# Editing a nanobody against a Mesorhizobium DUF4242 protein

A surface that mixes charged side chains with exposed hydrophobic ones poses a double problem: a binder has to cover the greasy parts while leaving the polar groups either in water or with a suitable partner. The helices and loops of this site, on a DUF4242 domain-containing protein from an unclassified Mesorhizobium, presented such a mixture. All structures and changes in binding described here were computed, not measured.

Target sequence: MQKYIIERAIPKVGTFEREQLREASRVSNTVLAELGPEIQWVESFVAEDKTFCVYLAKDEEIIQRHAKMSGFPATKITQVKRLFDPTTAHAGA

Starting nanobody: QVQLQESGGGLVQPGGSLRLSCAASGTDLSTHLVGWYRQAPGKERELVASIFANGYILYAESVEGRFTISRDNVKNTLYLQMNSLKPEDTAMYYCRDFYTNSWGQGTQVTVSS

Backbone model:
């Protein structure tokens, strides 16, 4: 499985309260259960008018299927090639 | 015993209009996320429009500007007004209540000359 960051343009999503996020999560989880183990939702970051969603998935095709079934747009899909963080500065680590 | 009953499908010419209804019993649509799906032959179901409990609405890009979802809380009924219909809108249309994970039986919409 590969890691992806999905940008979803959802106007005013930053104003969603706990209830709307719960409803959105329920939709996503229902679709994920229907698609099976080749796609996993890790977490999402909610900005004012978009979300950044972190997924593990077989490919972009299953991510697009999730978007069509859930109704949450996949405005841009970016594959994560590598990670680095402050500890990456350490040699031999 | 949740029941969702779709109606209003039929045969229509391109450019025409239809209004779908989904009458609900055993559940209260006014407090749930609800929506319309469609499935064309050989394709997966896709969400067409949904309305959150607080009234926030999402449309699929392919129908935005042509379709309107609405909810009548007194009649406990969900609607889909479909205008400017195209042959690619031909599909079985389903009502879904996401809170109860309930589906209706579907109503066929066919757009052809």
């Amino acid at each position: 499985m590969q890691k992806y960051i999905i940008e979803r343009a959802i106007p005013k999503v930053g104003t969603f309260e706990r209830e709307q996020l719960r409803e959105a999560s329920r939709v996503s989880n229902t679709v994920l259960a229907e698609l099976g183990p080749e796609i996993q939702w890790v977490e999402s970051f909610v900005a004012e008018d978009k979300t950044f969603c972190v997924y593990l998935a077989k490919d972009e095709e299953i991510i697009q299927r999730h978007a069509k079934m859930s109704g949450f747009p996949a405005t841009k899909i970016t594959q994560v090639k590598r990670l680095f963080d402050p500890t990456t500065a350490h040699a031999g680590a | 015993q949740v029941q969702l009953q779709e109606s209003g499908g039929g045969l229509v010419q391109p450019g025409g209009s239809l209004r779908l209804s989904c009458a609900a019993s055993g559940t209260d649509l006014s407090t749930h996320l609800v929506g319309w799906y469609r499935q064309a032959p050989g394709k997966e179901r896709e969400l067409v429009a949904s309305i959150f409990a607080n009234g926030y609405i999402l449309y699929a890009e392919s129908v935005e500007g042509r379709f309107t979802i609405s909810r009548d809380n007194v009649k406990n009924t969900l609607y889909l007004q479909m205008n400017s219909l195209k042959p690619e809108d031909t599909a079985m249309y389903y009502c879904r209540d996401f809170y109860t994970n309930s589906w209706g039986q579907g109503t066929q919409v066919t757009v052809s000359s």

Residues are numbered sequentially along each chain, not by an antibody scheme. In the starting model, the binder's CDR2 lay against target I10, F16, F72 and the helix around E23, while CDR1 and CDR3 met that helix near V27. Framework residues reached the target from R65 to G71. This design was the first running best.

## Round 1: Y56→H

With Y56→H in CDR2, the nanobody was predicted to bind much more weakly. The tyrosine had rested against target I10 and F16 and hydrogen-bonded to the backbone of P11. The variant could not be placed reliably, but the smaller, more polar histidine may have been unable to do both jobs. Y56 stayed.

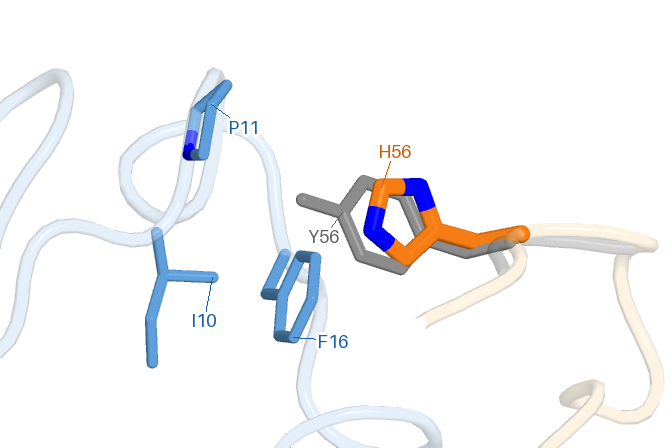
Y56→H laid onto the earlier design's pose, with the old side chain gray, the new one orange, and target I10, P11 and F16 blue. In every panel, a dashed line is a polar contact in that particular model; the text follows the consensus of the predictions, so the two can differ.

## Round 2: N54→L

The CDR2 edit N54→L made the modelled interaction much weaker and was dropped. Asparagine had lain against target Q20, and the variant had no dependable binding arrangement. Leucine may have suited that polar neighbour poorly or altered the loop's turn, though the old contact alone did not explain so large a loss.

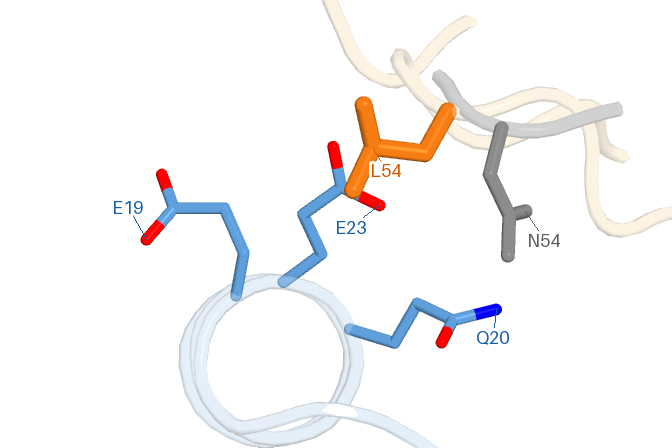
N54→L beside target E19, Q20 and E23.

## Round 3: R96→K

R96→K, at the base of CDR3, was predicted to tighten binding and became the running best. Arginine had formed a salt bridge with target E34, whereas lysine made no lasting contact with the target. Binder E44 also stopped packing against target R65. These losses did not explain the gain, but they suggested that the bridge to E34 was dispensable.

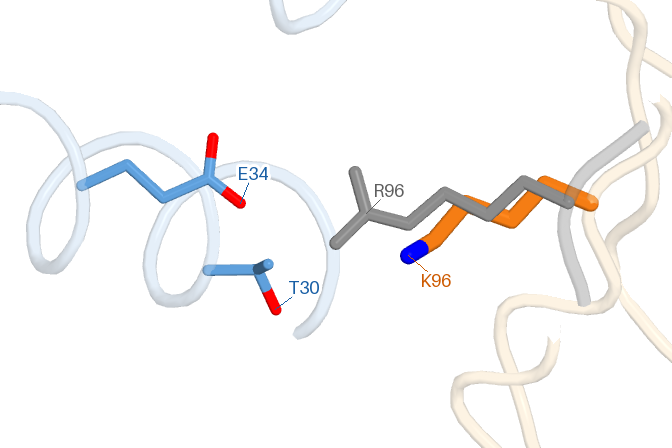
R96→K near target T30 and E34.

## Round 4: A53→D

A53→D in CDR2 was expected to hurt binding. Alanine's backbone had hydrogen-bonded to target E23. Aspartate bonded to target Q20 instead and pressed against E23, bringing like charges together, while binder L33 lost its packing on target V27. Repulsion between the carboxylates probably outweighed the new bond, and the edit was discarded.

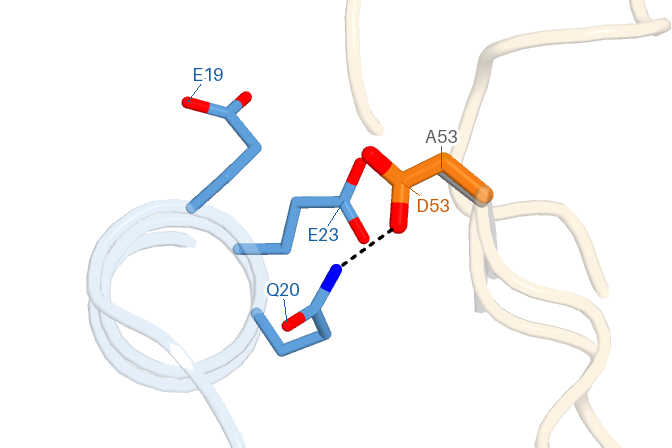
A53→D with target E19, Q20 and E23.

## Round 5: L33→V and L58→M

Together, L33→V in CDR1 and L58→M in CDR2 strengthened the modelled interaction, and both were carried forward. V33 still packed against target E23 and V27 but lacked the backbone hydrogen bond to E23. M58 kept leucine's contact with target F72 and also reached I10. Elsewhere, binder E44 regained its packing on target R65, and binder F98 picked up target T30. Flexible methionine may have fitted the hydrophobic patch better, although neither edit was tested alone.

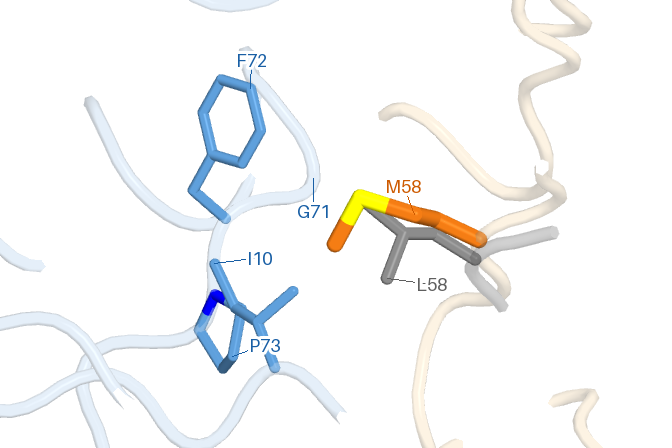
L58→M among target I10, G71, F72 and P73.

## Round 6: F52→Y

After F52→Y in CDR2, predicted binding was much weaker. In the running best, phenylalanine touched target Q20, E23 and A24; tyrosine held on to E23 and A24 but lost Q20. The added hydroxyl may have lacked room or been costly to bury against the helix. F52 was retained.

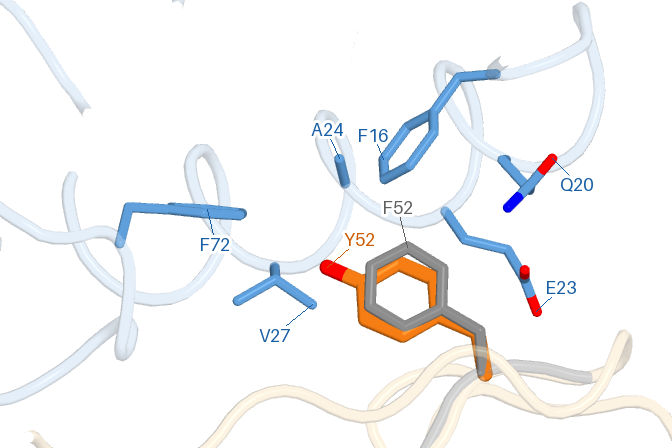
F52→Y with target F16, Q20, E23, A24, V27 and F72.

## Round 7: Y56→V

Y56→V weakened the modelled interaction greatly, leaving the running best unchanged. No trustworthy placement emerged for this CDR2 variant. Valine is hydrophobic, but it was probably too short to cover target I10 and F16 as tyrosine had, and its side chain could offer no hydrogen bond to the P11 backbone.

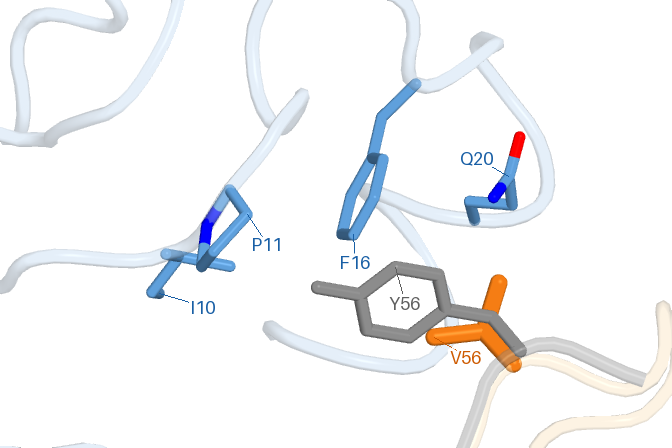
Y56→V near target I10, P11, F16 and Q20.

## Round 8: F98→H and Y99→D

The CDR3 pair F98→H and Y99→D was expected to hurt binding badly, and neither edit was kept. F98 had covered target V27 and T30, and Y99 had leaned on target R26. The new complex was too uncertain to read contacts from. Loss of nonpolar ring packing was a plausible cause, but it could not be assigned to either edit.

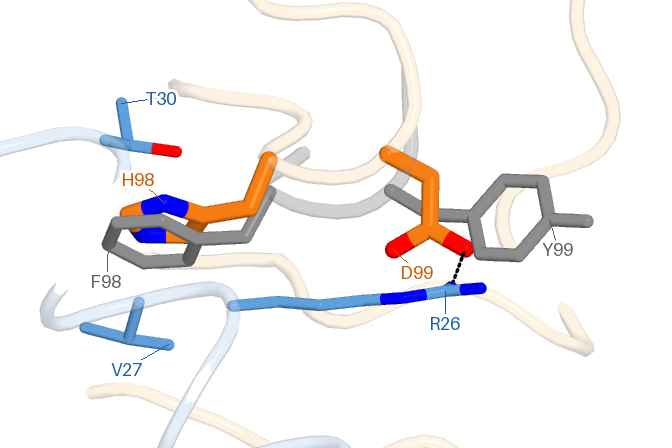
F98→H and Y99→D beside target R26, V27 and T30.

## Round 9: F98→L

With F98→L alone, the design was predicted to bind much more weakly and was set aside. Phenylalanine's contacts with target V27 and T30 gave way to an unresolved interface. Since leucine is also hydrophobic, this CDR3 position seemed to depend on the size or flat shape of the ring.

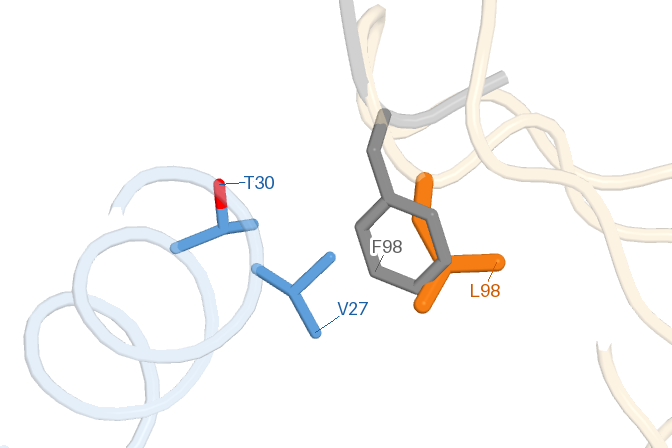
F98→L next to target V27 and T30.

## Round 10: Y56→S

Y56→S brought a large drop in predicted binding, so tyrosine remained. The variant's position on the target was uncertain. Serine preserved a hydroxyl but held it close to the CDR2 main chain, probably out of reach of target P11, and had no ring to lay against I10 and F16.

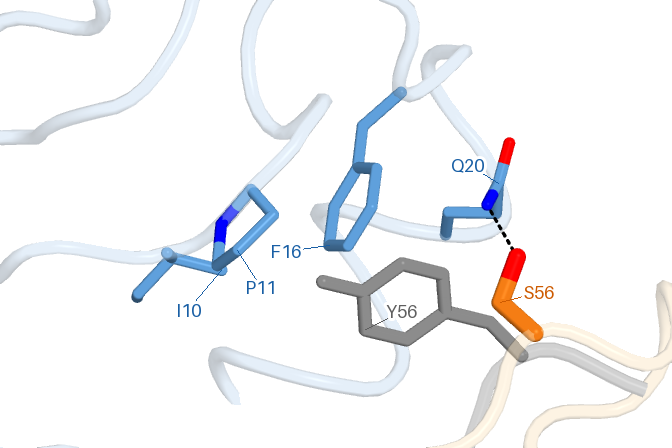
Y56→S with target I10, P11, F16 and Q20.

## Round 11: A53→S

A53→S made the modelled interaction stronger and joined the running best. Serine preserved alanine's backbone hydrogen bond to target E23 and added a side-chain bond to the same residue. A small neutral donor appeared to complement the glutamate, where aspartate had confronted it with a like charge.

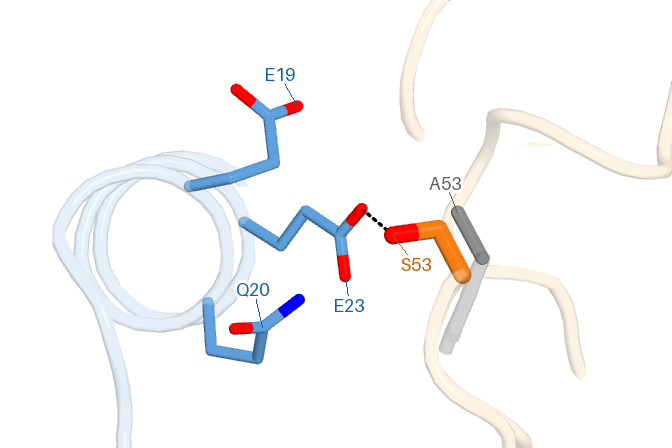
A53→S beside target E19, Q20 and E23.

## Round 12: F52→N

The F52→N variant was predicted to bind far more weakly and was not kept. In the running best of this round, the CDR2 ring nestled among target F16, Q20, E23, A24 and F72. The asparagine variant gave no reliable complex; a small polar amide was presumably a poor filler for this space between helix and loops.

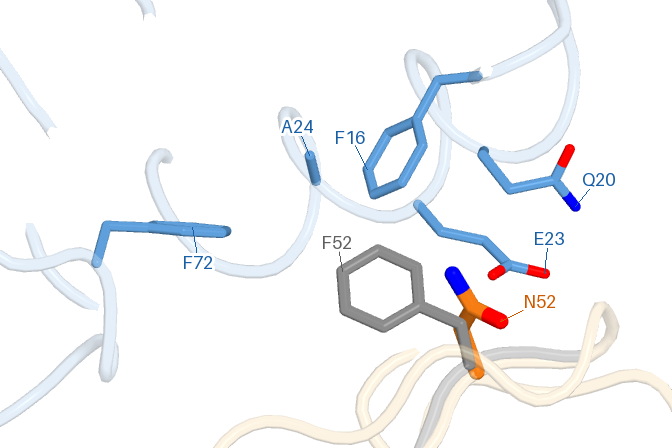
F52→N laid onto the earlier design's pose, with target F16, Q20, E23, A24 and F72.

## Round 13: F98→L and Y99→N

Combining F98→L with Y99→N in CDR3 left the modelled interaction much weaker, and both were dropped. L98 reached target V27 but no longer T30, and N99 only grazed target R26, where tyrosine had packed. Framework Y37 also lost its packing against target M69. Because F98→L had already been very costly alone, the role of Y99 remained unclear.

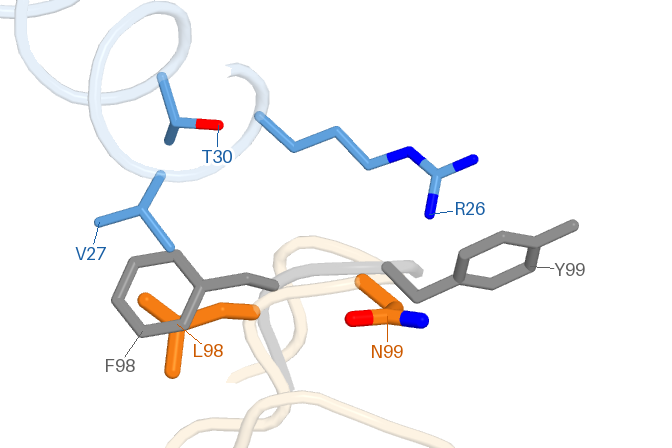
F98→L and Y99→N near target R26, V27 and T30.

## Round 14: Y56→N

Y56→N was expected to hurt binding severely, and the running best stood. Asparagine merely brushed target F16, without tyrosine's packing on I10 or its bond to P11. Binder F52 also lost contact with target F16 and Q20, suggesting that Y56 helped seat the neighbouring part of CDR2.

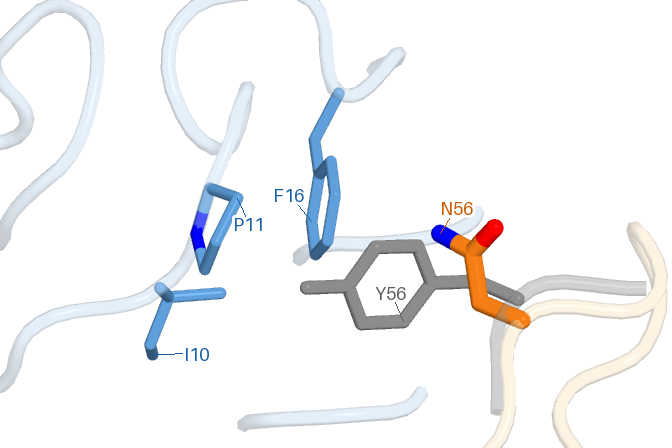
Y56→N with target I10, P11 and F16.

## Round 15: K96→S

K96→S left predicted binding about the same, and K96 was retained. Lysine had only skimmed target T30 in the running best, and serine made no persistent target contact. This fitted the view that this CDR3 position contributed little directly, although it did not reveal why lysine had outperformed arginine.

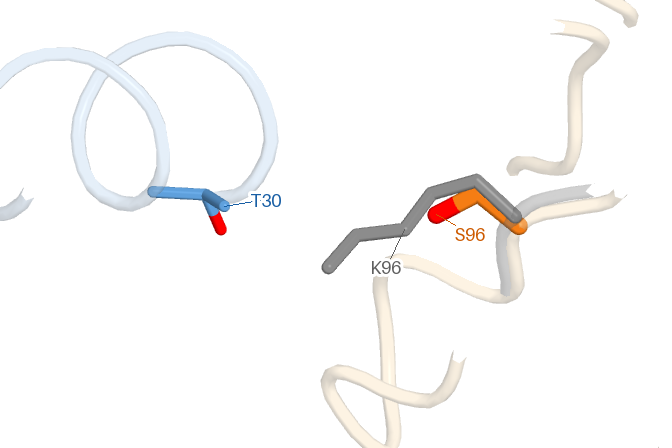
K96→S near target T30.

## Round 16: S53→T and F98→L

With S53→T in CDR2 and F98→L in CDR3, the nanobody was predicted to bind more weakly, so neither went forward. Threonine kept serine's hydrogen bonding to target E23 and added packing against it. Leucine again touched target V27 without reaching T30. F98→L was the likelier cause, given its earlier result alone. The loss was smaller this time, but threonine's own effect was not isolated.

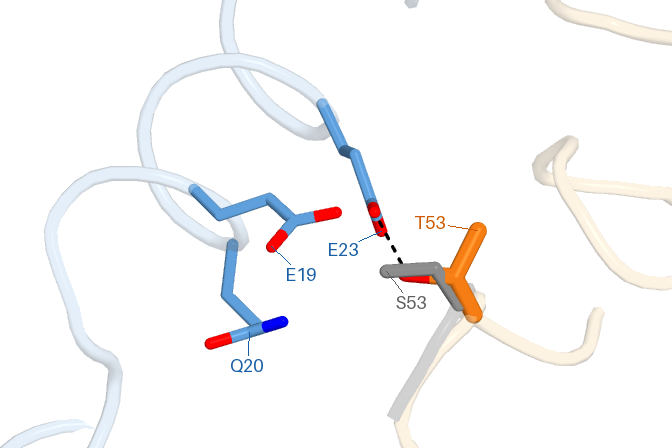
S53→T beside target E19, Q20 and E23.

## Round 17: M58→N

M58→N in CDR2 sharply weakened the modelled interaction and was discarded. Methionine had spanned target I10 and F72, whereas asparagine lay against G71. In the binder's framework, Y37 lost its packing on target M69, and L47 lost both its backbone bond to target K68 and its contact with S70. Removing the hydrophobic side chain may have unsettled this whole flank.

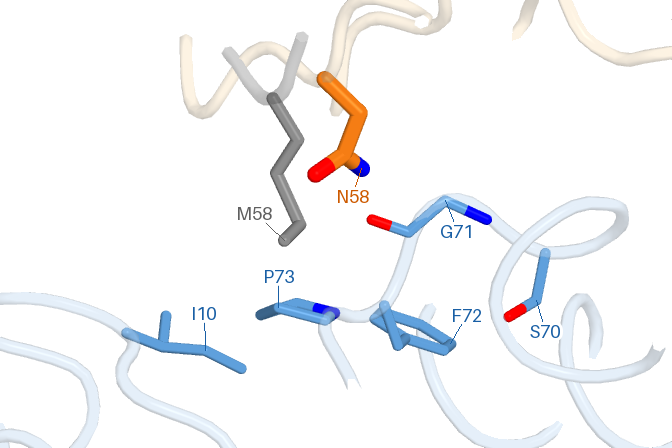
M58→N among target I10, S70, G71, F72 and P73.

## Round 18: Y56→L

For Y56→L, much weaker binding was predicted, and tyrosine stayed. Leucine kept contact with target F16 but neither reached I10 nor bonded to P11. Binder F52 also lost target F16, and binder M58 lost target I10. Hydrophobic bulk alone apparently could not replace tyrosine's combination of length, ring and hydroxyl.

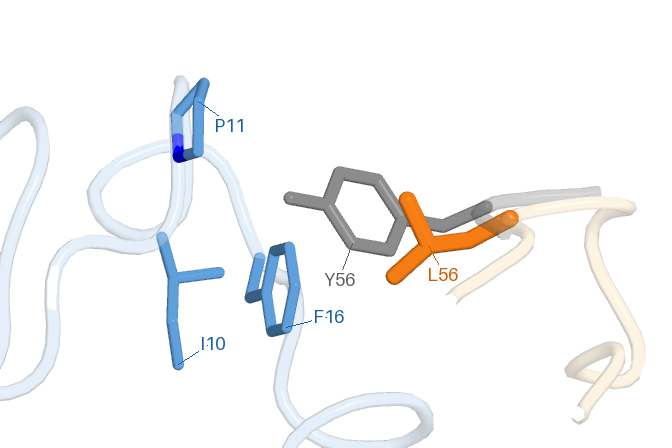
Y56→L with target I10, P11 and F16.

## The resulting design

The overall best design carried L33→V, A53→S, L58→M and R96→K. It was predicted to bind much more tightly than the starting nanobody, with a confidently modelled interface.

Final sequence: QVQLQESGGGLVQPGGSLRLSCAASGTDLSTHVVGWYRQAPGKERELVASIFSNGYIMYAESVEGRFTISRDNVKNTLYLQMNSLKPEDTAMYYCKDFYTNSWGQGTQVTVSS

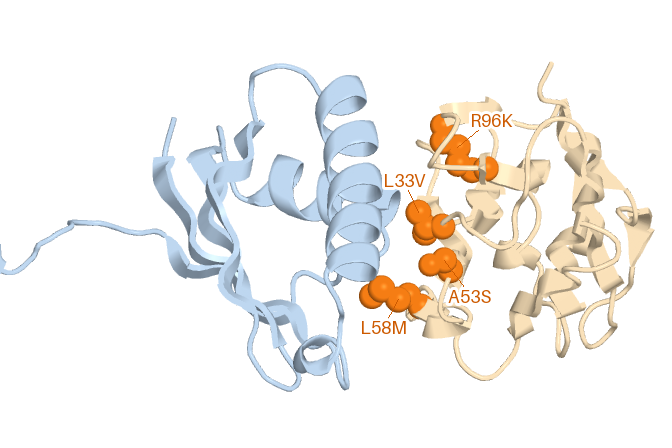
The whole final complex, with the target pale blue, the binder pale orange, and side chains that differ from the start as orange spheres.

## What this target wants from a binder

The predictions favored a closely fitted hydrophobic cluster in CDR2. Binder F52 sat between the target's helix and its F16 and F72, and even an added hydroxyl was costly there. Binder Y56 covered target I10 and F16 while bonding to the P11 backbone; histidine, valine, serine, asparagine and leucine all fell far short. Position 58 appeared to need a nonpolar side chain, with methionine reaching both target I10 and F72, although its gain was seen only together with binder V33.

Along the target's helix, the models favored a small neutral hydrogen-bond donor at binder position 53, facing E23, and phenylalanine at binder position 98, over V27 and T30. Binder N54 was much preferred to leucine beside target Q20. Binder Y99 packed against target R26 but was never edited alone. Framework Y37, E44 and L47 held the target's R65 to G71 stretch and went untested, while binder position 96 did as well with serine as with lysine and needed no salt bridge.

The predictions argued against shrinking the aromatic side chains at binder positions 52, 56 and 98, placing short polar groups against the target's hydrophobic patch, or bringing a negative charge next to target E23.